# Redesigning a minibinder against a GrpB family protein

The target was a GrpB family protein from Acinetobacter.

Target sequence: MVFLEPEQYQQRCAQLFNSYQKDISTLLPFAKIEHIGSSAIPNAISKGDLDIYIEVKPDQFKFAIERLKTLNFIEKQNTLRTHELCMLESLNNDDVAFQIVVTDSIFTFFLTFKNKLISSPKLVNEYNELKLQCSHLDPDQYRTIKSDFINRVLN

Starting binder sequence: MSRRKRREKVERFLASLSPEDRELAEEWLRENPDDMNPEVVVIFLLILVFPGGGSSPFVDSLLDIL

Modelled complex:
């Protein structure tokens, strides 16, 4: 796994987010749209992908999914899919994913995690070190270590 | 977050699962009844209870966003 320094990718992700935010707002004027993931966290290293959080009410969920597919996105396979979470991936060769979330669902934790890391450069440094030192370990070990960090941040 | 809101979030997640997955998750929760942060509970359930173990695409999809 190759990690990029923030200078290598975050400006591109911010510009791409602004472009998609405009398109999403046009399709879904009622949605709450947020930049999430490592690309939204200053000083975070990352593979360079962009995650966009799109929060809607329960009765808007199916409509939102179908409207967002018109941006050349498809439902990402082999992911957690519930009545309150749907992940779409871009076919535009730009490494963008949408996280469609229902209001007040458990999946609002994507915002909680981002906000806690933004407020703590120490936690960002810890996460970067974790990625660099542990991403080459056995996948089960890396997943456990990553989960423990995430749980500590969310708790 | 209040205990009531935590419980509501966990119940909404459980309701979103298949009957088989829900039964496994509920069995785990009966054996681990402490009030945990709902987001932590979901991550532990995905890692510990559901099949796929160390290469579960479901866990990976959540962890890759974080």
């Amino acid at each position: 796994m190759v990690f990029l320094e923030p200078e290598q990718y975050q400006q591109r992700c911010a510009q791409l987010f602004n472009s998609y935010q405009k398109d999403i707002s046009t399709l879904l004027p009622f949605a709450k749209i947020e930049h999430i993931g490592s690309s939204a966290i200053p000083n975070a290293i990352s593979k360079g992908d962009l995650d966009i959080y799109i929060e809607v009410k329960p009765d808007q969920f199916k409509f939102a999914i179908e409207r967002l597919k018109t941006l050349n996105f498809i439902e990402k396979q082999n992911t957690l899919r519930t009545h309150e979470l749907c992940m779409l991936e871009s076919l535009n060769n730009d490494d963008v994913a949408f996280q469609i979330v229902v209001t007040d669902s458990i999946f609002t934790f994507f915002l909680t995690f981002k906000n806690k890391l933004i407020s703590s450069p120490k936690l960002v440094n810890e996460y970067n070190e974790l990625k660099l030192q542990c991403s080459h370990l056995d996948p089960d070990q890396y997943r456990t270590i990553k989960s423990d960090f995430i749980n500590r941040v969310l708790n | 977050m209040s205990r009531r809101k935590r419980r509501e979030k966990v119940e909404r997640f459980l309701a979103s699962l298949s009957p088989e997955d829900r039964e496994l998750a509920e069995e785990w929760l009966r054996e681990n009844p402490d009030d945990m942060n709902p987001e932590v509970v979901v991550i532990f359930l995905l890692i510990l209870v559901f099949p796929g173990g160390g290469s579960s695409p479901f866990v990976d999809s959540l962890l890759d966003i974080l």

Every structure and binding outcome described here was computed, not measured.

## Step 1: I47->V, S56->K and I65->V

Binder I47 grazed target S147, S56 had no steady partner, and I65 lay against target D51, M87, Q99 and F110. Replacing all three was predicted to improve binding, and this design became the baseline. K56 formed a salt bridge with target D140, despite the nearby positive charge of target R143. V47 remained peripheral, and V65 lost target M87. The new charge pair may have helped, but no replacement was tested alone.

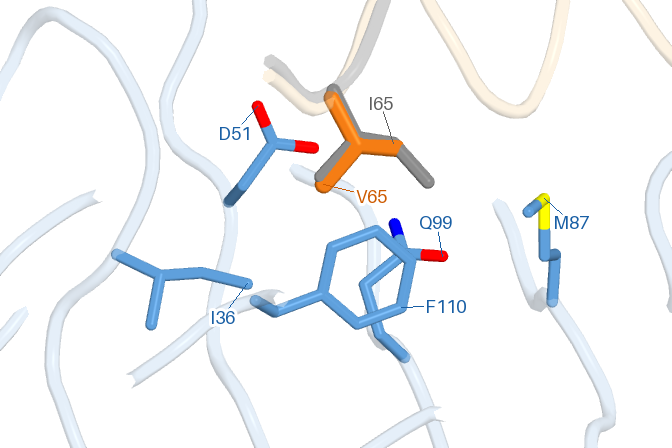
I65->V, with the old side chain gray, the new one orange, and target D51, M87, Q99 and F110 blue. Only one of the repeated predictions is pictured each time, with dashes for its possible hydrogen bonds; the description keeps to bonds found in a majority of the models.

## Step 2: K9->Y

Binder K9, in helix 1, rested on target S105. With tyrosine there, the design ranked worse and was dropped. No reliable pose emerged, so contacts could not explain the loss.

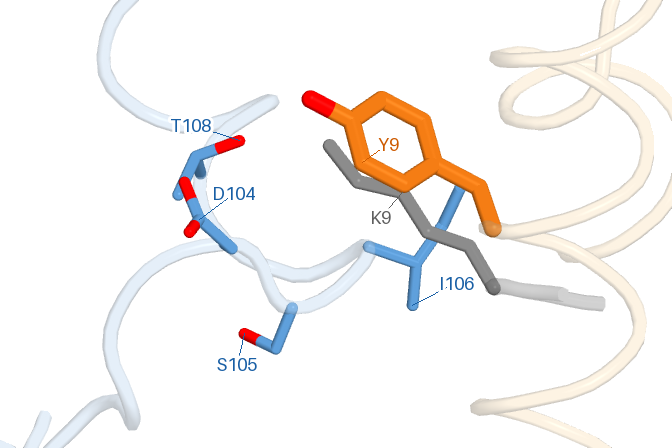
K9->Y beside target D104, S105 and I106.

## Step 3: K9->I, F13->N and K56->Y

Binder K9 touched target S105, F13 met target L80 and F107, and K56 paired with target D140. Their replacement was predicted to impair binding, so the baseline stood. The complex could not be placed confidently, though removing both a hydrophobic contact and a salt bridge was a plausible cost.

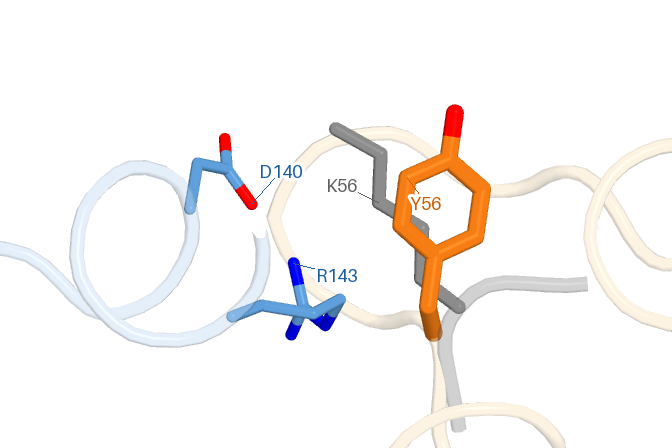
K56->Y near target D140 and R143.

## Step 4: E39->R and S61->D

Binder E39 leaned on target F109, and S61 on target T79. The variant ranked about the same and was not kept. R39 added a hydrogen bond to the backbone of target L154, and D61 a salt bridge to target K76, while binder K56 lost its own bridge. Gains and losses may have cancelled.

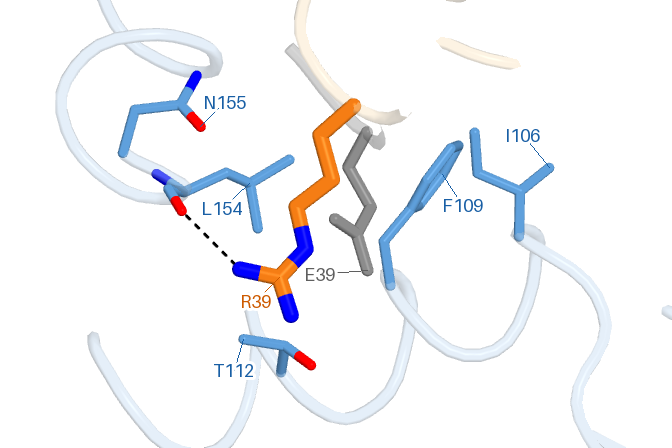
E39->R near target F109 and L154.

## Step 5: P38->A and E39->A

In helix 3, binder P38 and E39 touched target I106 and F109, respectively. Two alanines left predicted binding essentially unchanged, and the baseline stayed. Both contacts survived, and binder N37 settled against target L154, but a few contacts elsewhere disappeared.

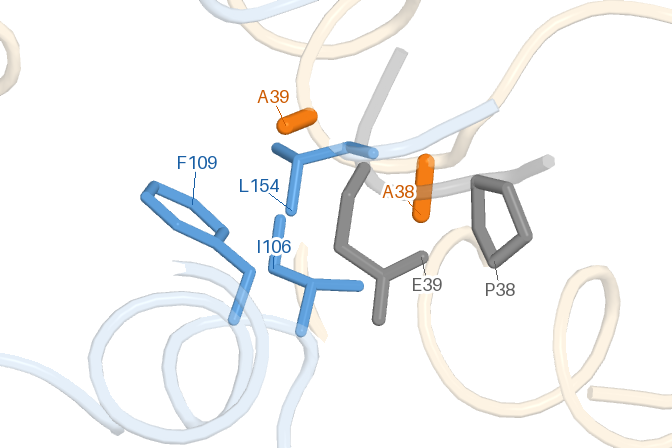
P38->A and E39->A with target I106, F109 and L154.

## Step 6: R12->G, L62->V and L63->K

Binder R12 formed a salt bridge with target E84, L62 met target F109 and F110, and L63 lay along target K146 and S147. The variant ranked far worse and was discarded. It had no dependable pose. Glycine may have loosened helix 1, valine may have underfilled a hydrophobic site, or lysine may have repelled target K146.

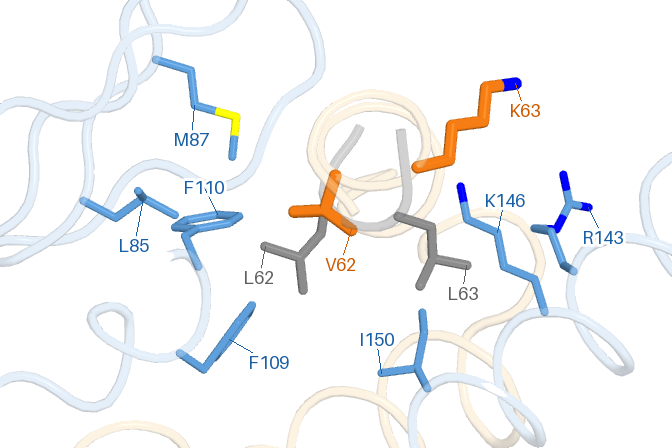
L62->V and L63->K among target F109, F110, R143 and K146.

## Step 7: E39->A

Binder E39, lying against target F109, was now replaced alone. Alanine was predicted to improve binding greatly and entered the baseline. It kept that contact, while binder N37 gained packing on target L154 and a backbone hydrogen bond to target N155. A small nonpolar group probably suited this hydrophobic surface better than a charged one. By comparison, P38->A appeared to have cancelled the benefit in step 5.

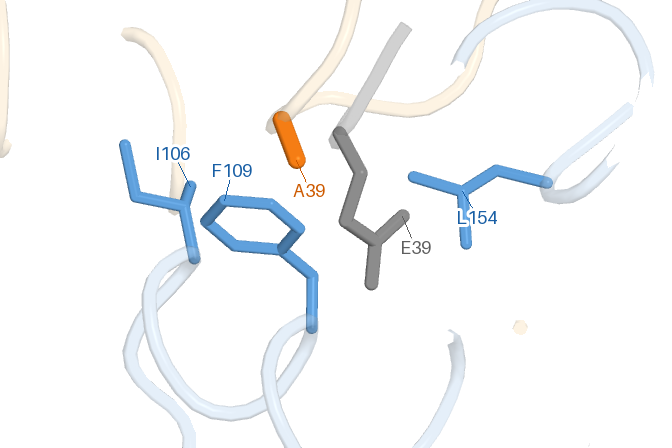
E39->A beside target I106, F109 and L154.

## Step 8: A15->S and S16->D

Binder A15 had no lasting contact, and S16 touched target T82. The pair of replacements ranked better and was carried forward. D16 retained that contact and hydrogen-bonded to both the backbone and side chain of target H83, which S15 only brushed. Aspartate, a good hydrogen-bond acceptor, seemed the likelier contributor, although it was not isolated.

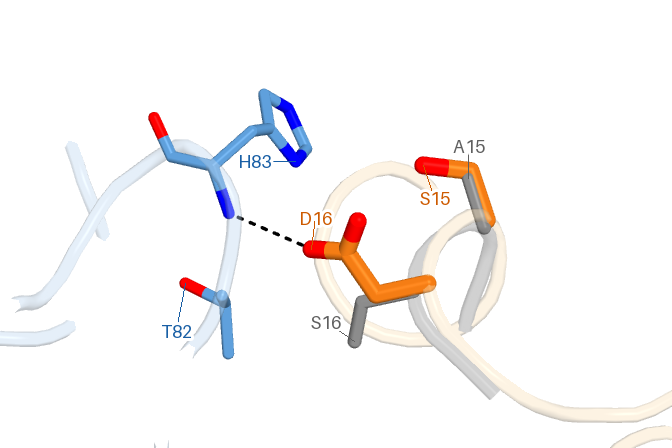
A15->S and S16->D with target T82 and H83.

## Step 9: R12->V and D16->T

Binder R12 engaged target E84 and the backbone of target D104, while D16 engaged target T82 and H83. Predicted binding hardly changed, so the baseline was retained. V12 still touched target E84, but the polar bonds at both positions vanished. The contacts did not explain why this cost so little.

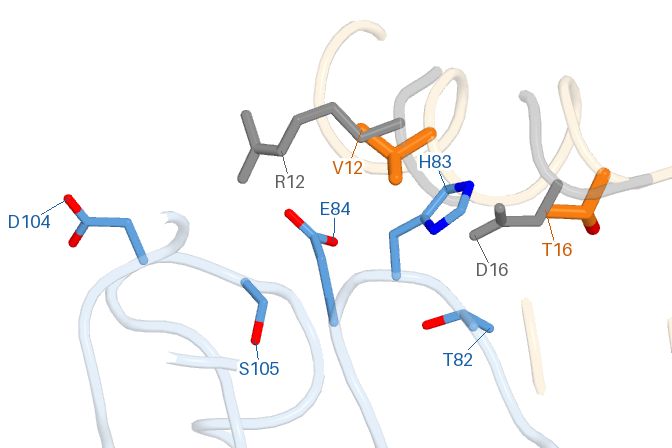
R12->V and D16->T near target T82, H83, E84 and D104.

## Step 10: K9->F, I43->M and L66->V

Binder K9 skimmed target D104, S105 and I106, and I43 met target F109, S147 and I150. The terminal L66 nestled among target F109, F110, F113 and I150. The combination was predicted to impair binding severely and was rejected. F9 reached target I106, but M43 kept only target F109, and V66 lost that ring and a backbone hydrogen bond to target S38. Poorer hydrophobic packing at several sites was a likely cause.

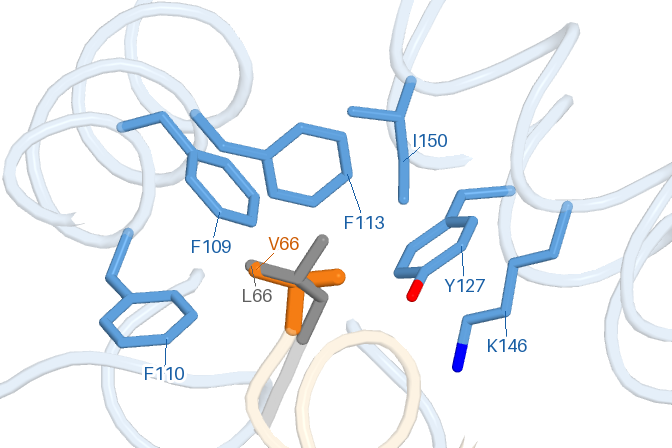
L66->V among target F109, F110, F113 and I150.

## Step 11: R12->S, V65->R and L66->I

Binder R12 paired with target E84, V65 touched target M87, Q99 and F110, and L66 occupied the target's aromatic cluster. The design ranked about level with the baseline, which stayed. S12 hydrogen-bonded to target H83 and E84, and I66 preserved the packing. R65 bridged to target D49 and D51, a gain perhaps offset by the like charge of target K76.

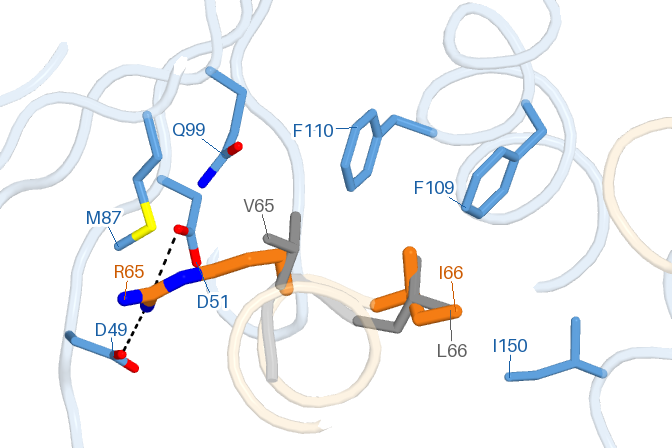
V65->R and L66->I with target D49, D51, F109 and F110.

## Step 12: D60->N and L66->I

Binder D60 formed a salt bridge with target R143, and the backbone of L66 bonded to target S38 and Y127. The replacements made little difference to predicted binding and were not adopted. N60 held target R143 through a hydrogen bond, and I66 kept all of leucine's partners, suggesting that both sites tolerated conservative changes.

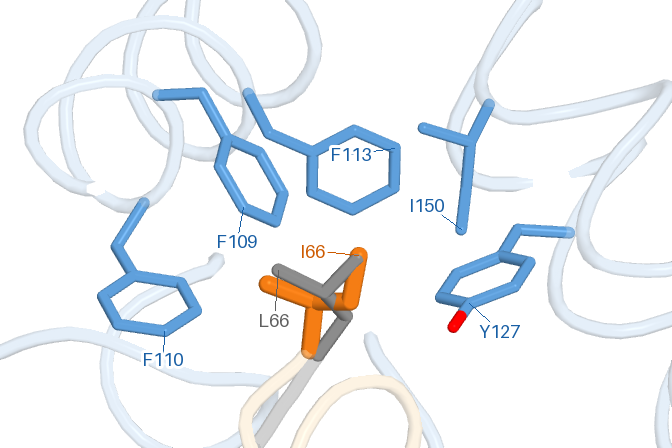
L66->I beside target F110, F113, Y127 and I150.

## Step 13: N37->S

Binder N37, in the loop before helix 3, rested against target L154. Serine ranked worse, so asparagine remained. The backbone hydrogen bond to target N155 persisted, but the L154 contact went, and binder I43 lost target F109 and I150. The longer side chain probably helped seat the adjoining helix.

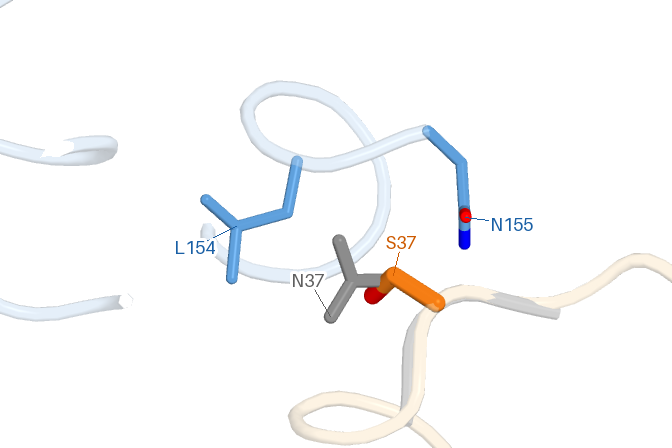
N37->S next to target L154 and N155.

## Step 14: K9->L and F58->A

Binder K9 made only glancing contacts around target S105, whereas F58 covered target N78, T79 and L80. This pair was predicted to improve binding and joined the baseline. L9 packed against target S105 and I106, A58 kept only target L80, and binder L46 also reached that leucine. A better nonpolar fit at position 9, relief from a bulky ring at position 58, or both could account for the gain.

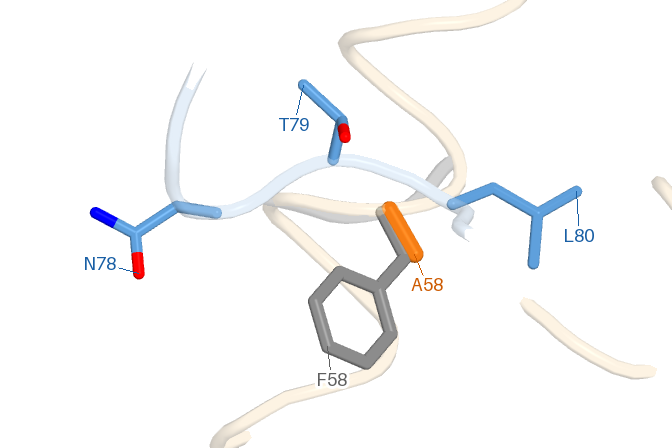
F58->A beside target N78, T79 and L80.

## Step 15: G53->R, P57->G and L62->V

Binder G53 had no stable partner, P57 touched target N78, and L62 sat against target L80, F107 and F110. The variant ranked worse and was set aside. R53 found no partner, G57 made only faint contact, and V62 traded target F107 for F109. Glycine's flexibility or valine's shorter reach may have been responsible.

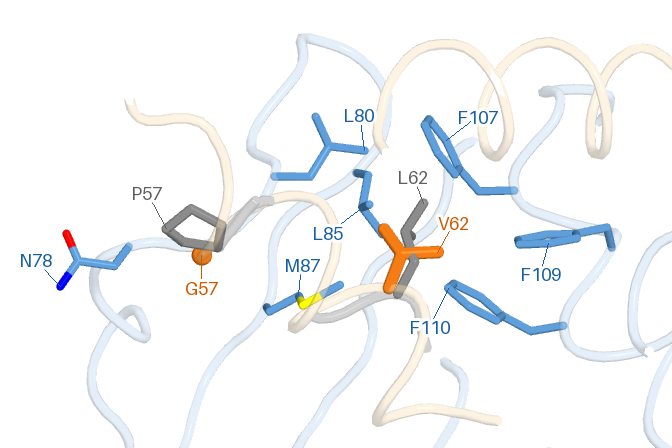
P57->G and L62->V with target N78, L80, F107 and F110.

## Step 16: P57->G and D64->S

Binder P57 met target N78, and D64 hydrogen-bonded to target Y142. The ranking scarcely moved, and the baseline held. Both new residues merely grazed the target, suggesting that neither original contact was essential. This pointed toward L62->V as the likelier liability in step 15.

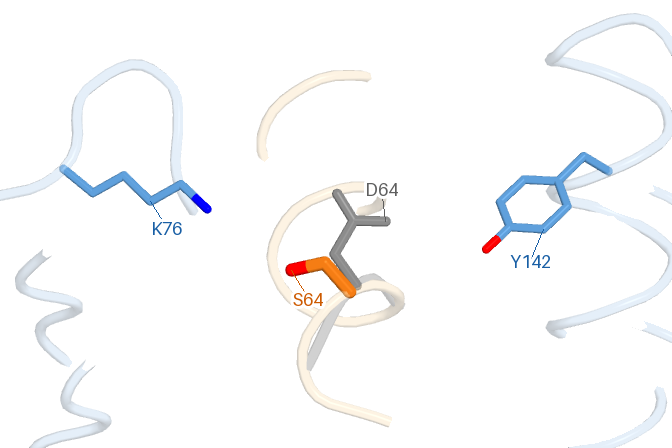
D64->S near target K76 and Y142.

## Step 17: L9->I and N37->S

Binder L9 lay on target S105 and I106, and N37 on target L154. Together the replacements ranked far worse, and neither was kept. I9 retained only target I106, and S37 made little contact. Serine alone had done less harm on an earlier baseline, so isoleucine's different branching may have added to the loss.

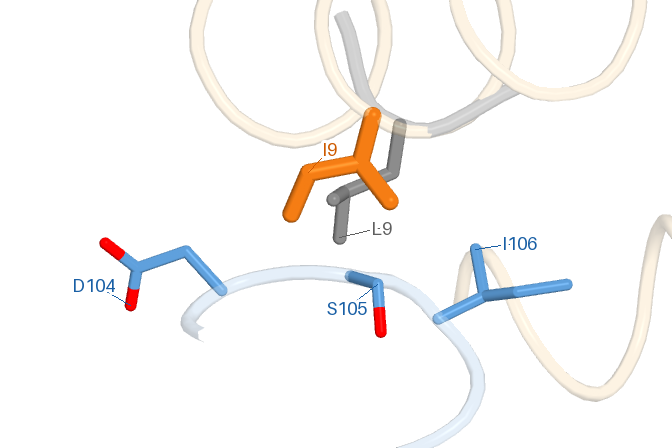
L9->I beside target D104, S105 and I106.

## Step 18: P38->A and L62->V

Binder P38 touched target I106, while L62 met target L80, F107 and F110. The changes were predicted to impair binding, leaving the baseline in place. A38 kept its contact, but V62 again exchanged target F107 for F109, and binder N37 lost target L154. Losing either proline's rigidity or leucine's reach could have shifted the fit.

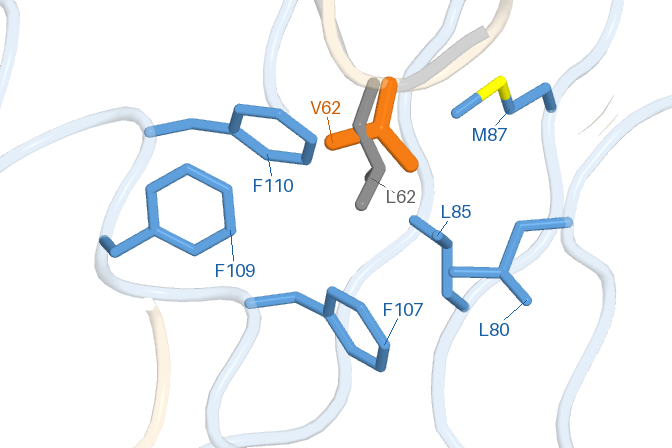
L62->V among target L80, F107, F109 and F110.

## Step 19: L9->K, A39->E and L62->I

Binder L9 contacted target S105 and I106, A39 faced target F109, and L62 met target L80, F107 and F110. The design ranked worse and was not retained. I62 kept leucine's partners, while K9 and E39 both lay against target I106. Returning charges to this nonpolar patch was a plausible cause, consistent with step 7, though isoleucine may also have contributed.

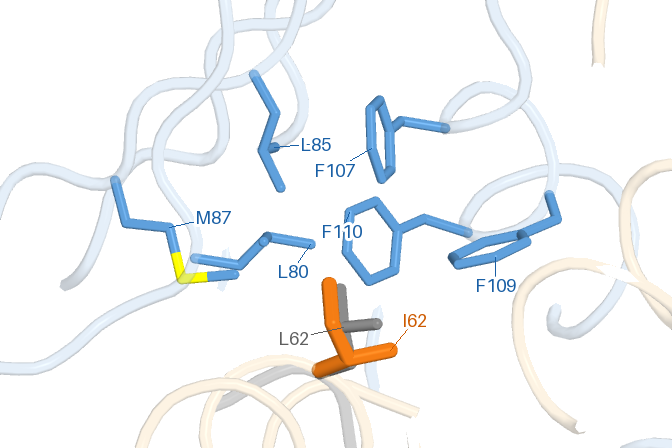
L62->I among target L80, F107, F109 and F110.

## The final design

The best design came from step 14 and ranked far better than the start, with a confidently predicted interface. It carried K9->L, A15->S, S16->D, E39->A, I47->V, S56->K, F58->A and I65->V.

Final binder sequence: MSRRKRRELVERFLSDLSPEDRELAEEWLRENPDDMNPAVVVIFLLVLVFPGGGSKPAVDSLLDVL

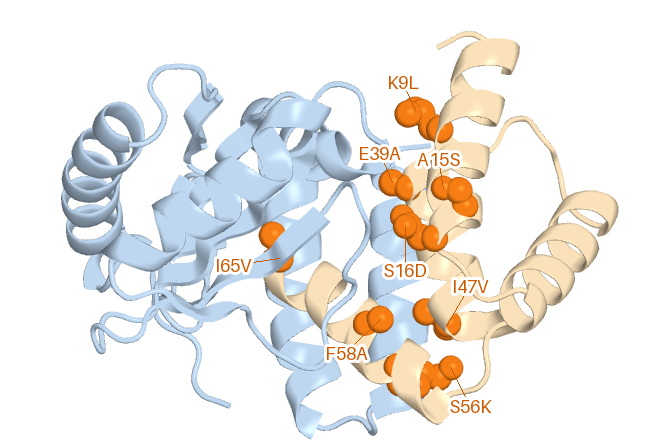
The final complex, with the target pale blue, the binder pale orange, and side chains that differ from the start as orange spheres.

## What the predictions favored

The modelled interface centered on hydrophobic packing. Binder L62, V65 and L66 gathered around target F110, while I43 met target I150 and F13 met target L80. The predictions favored leucine at binder position 62 and accepted leucine or isoleucine at 66. The clearest preferences, from single replacements, were for small, nonpolar alanine over glutamate at 39 and asparagine over serine at 37. Combined replacements also supported proline at 38 and leucine at 9, the latter together with alanine at 58.

The surrounding polar contacts included binder D16 with target H83, R12 with target E84, and D60 with target R143. These appeared more forgiving, and extra salt bridges did not reliably improve predicted binding. The predictions argued against an aromatic residue at binder position 9, glutamate at 39 and serine at 37. Valine at 62 or 66 also appeared only in designs that ranked worse, although always alongside other replacements.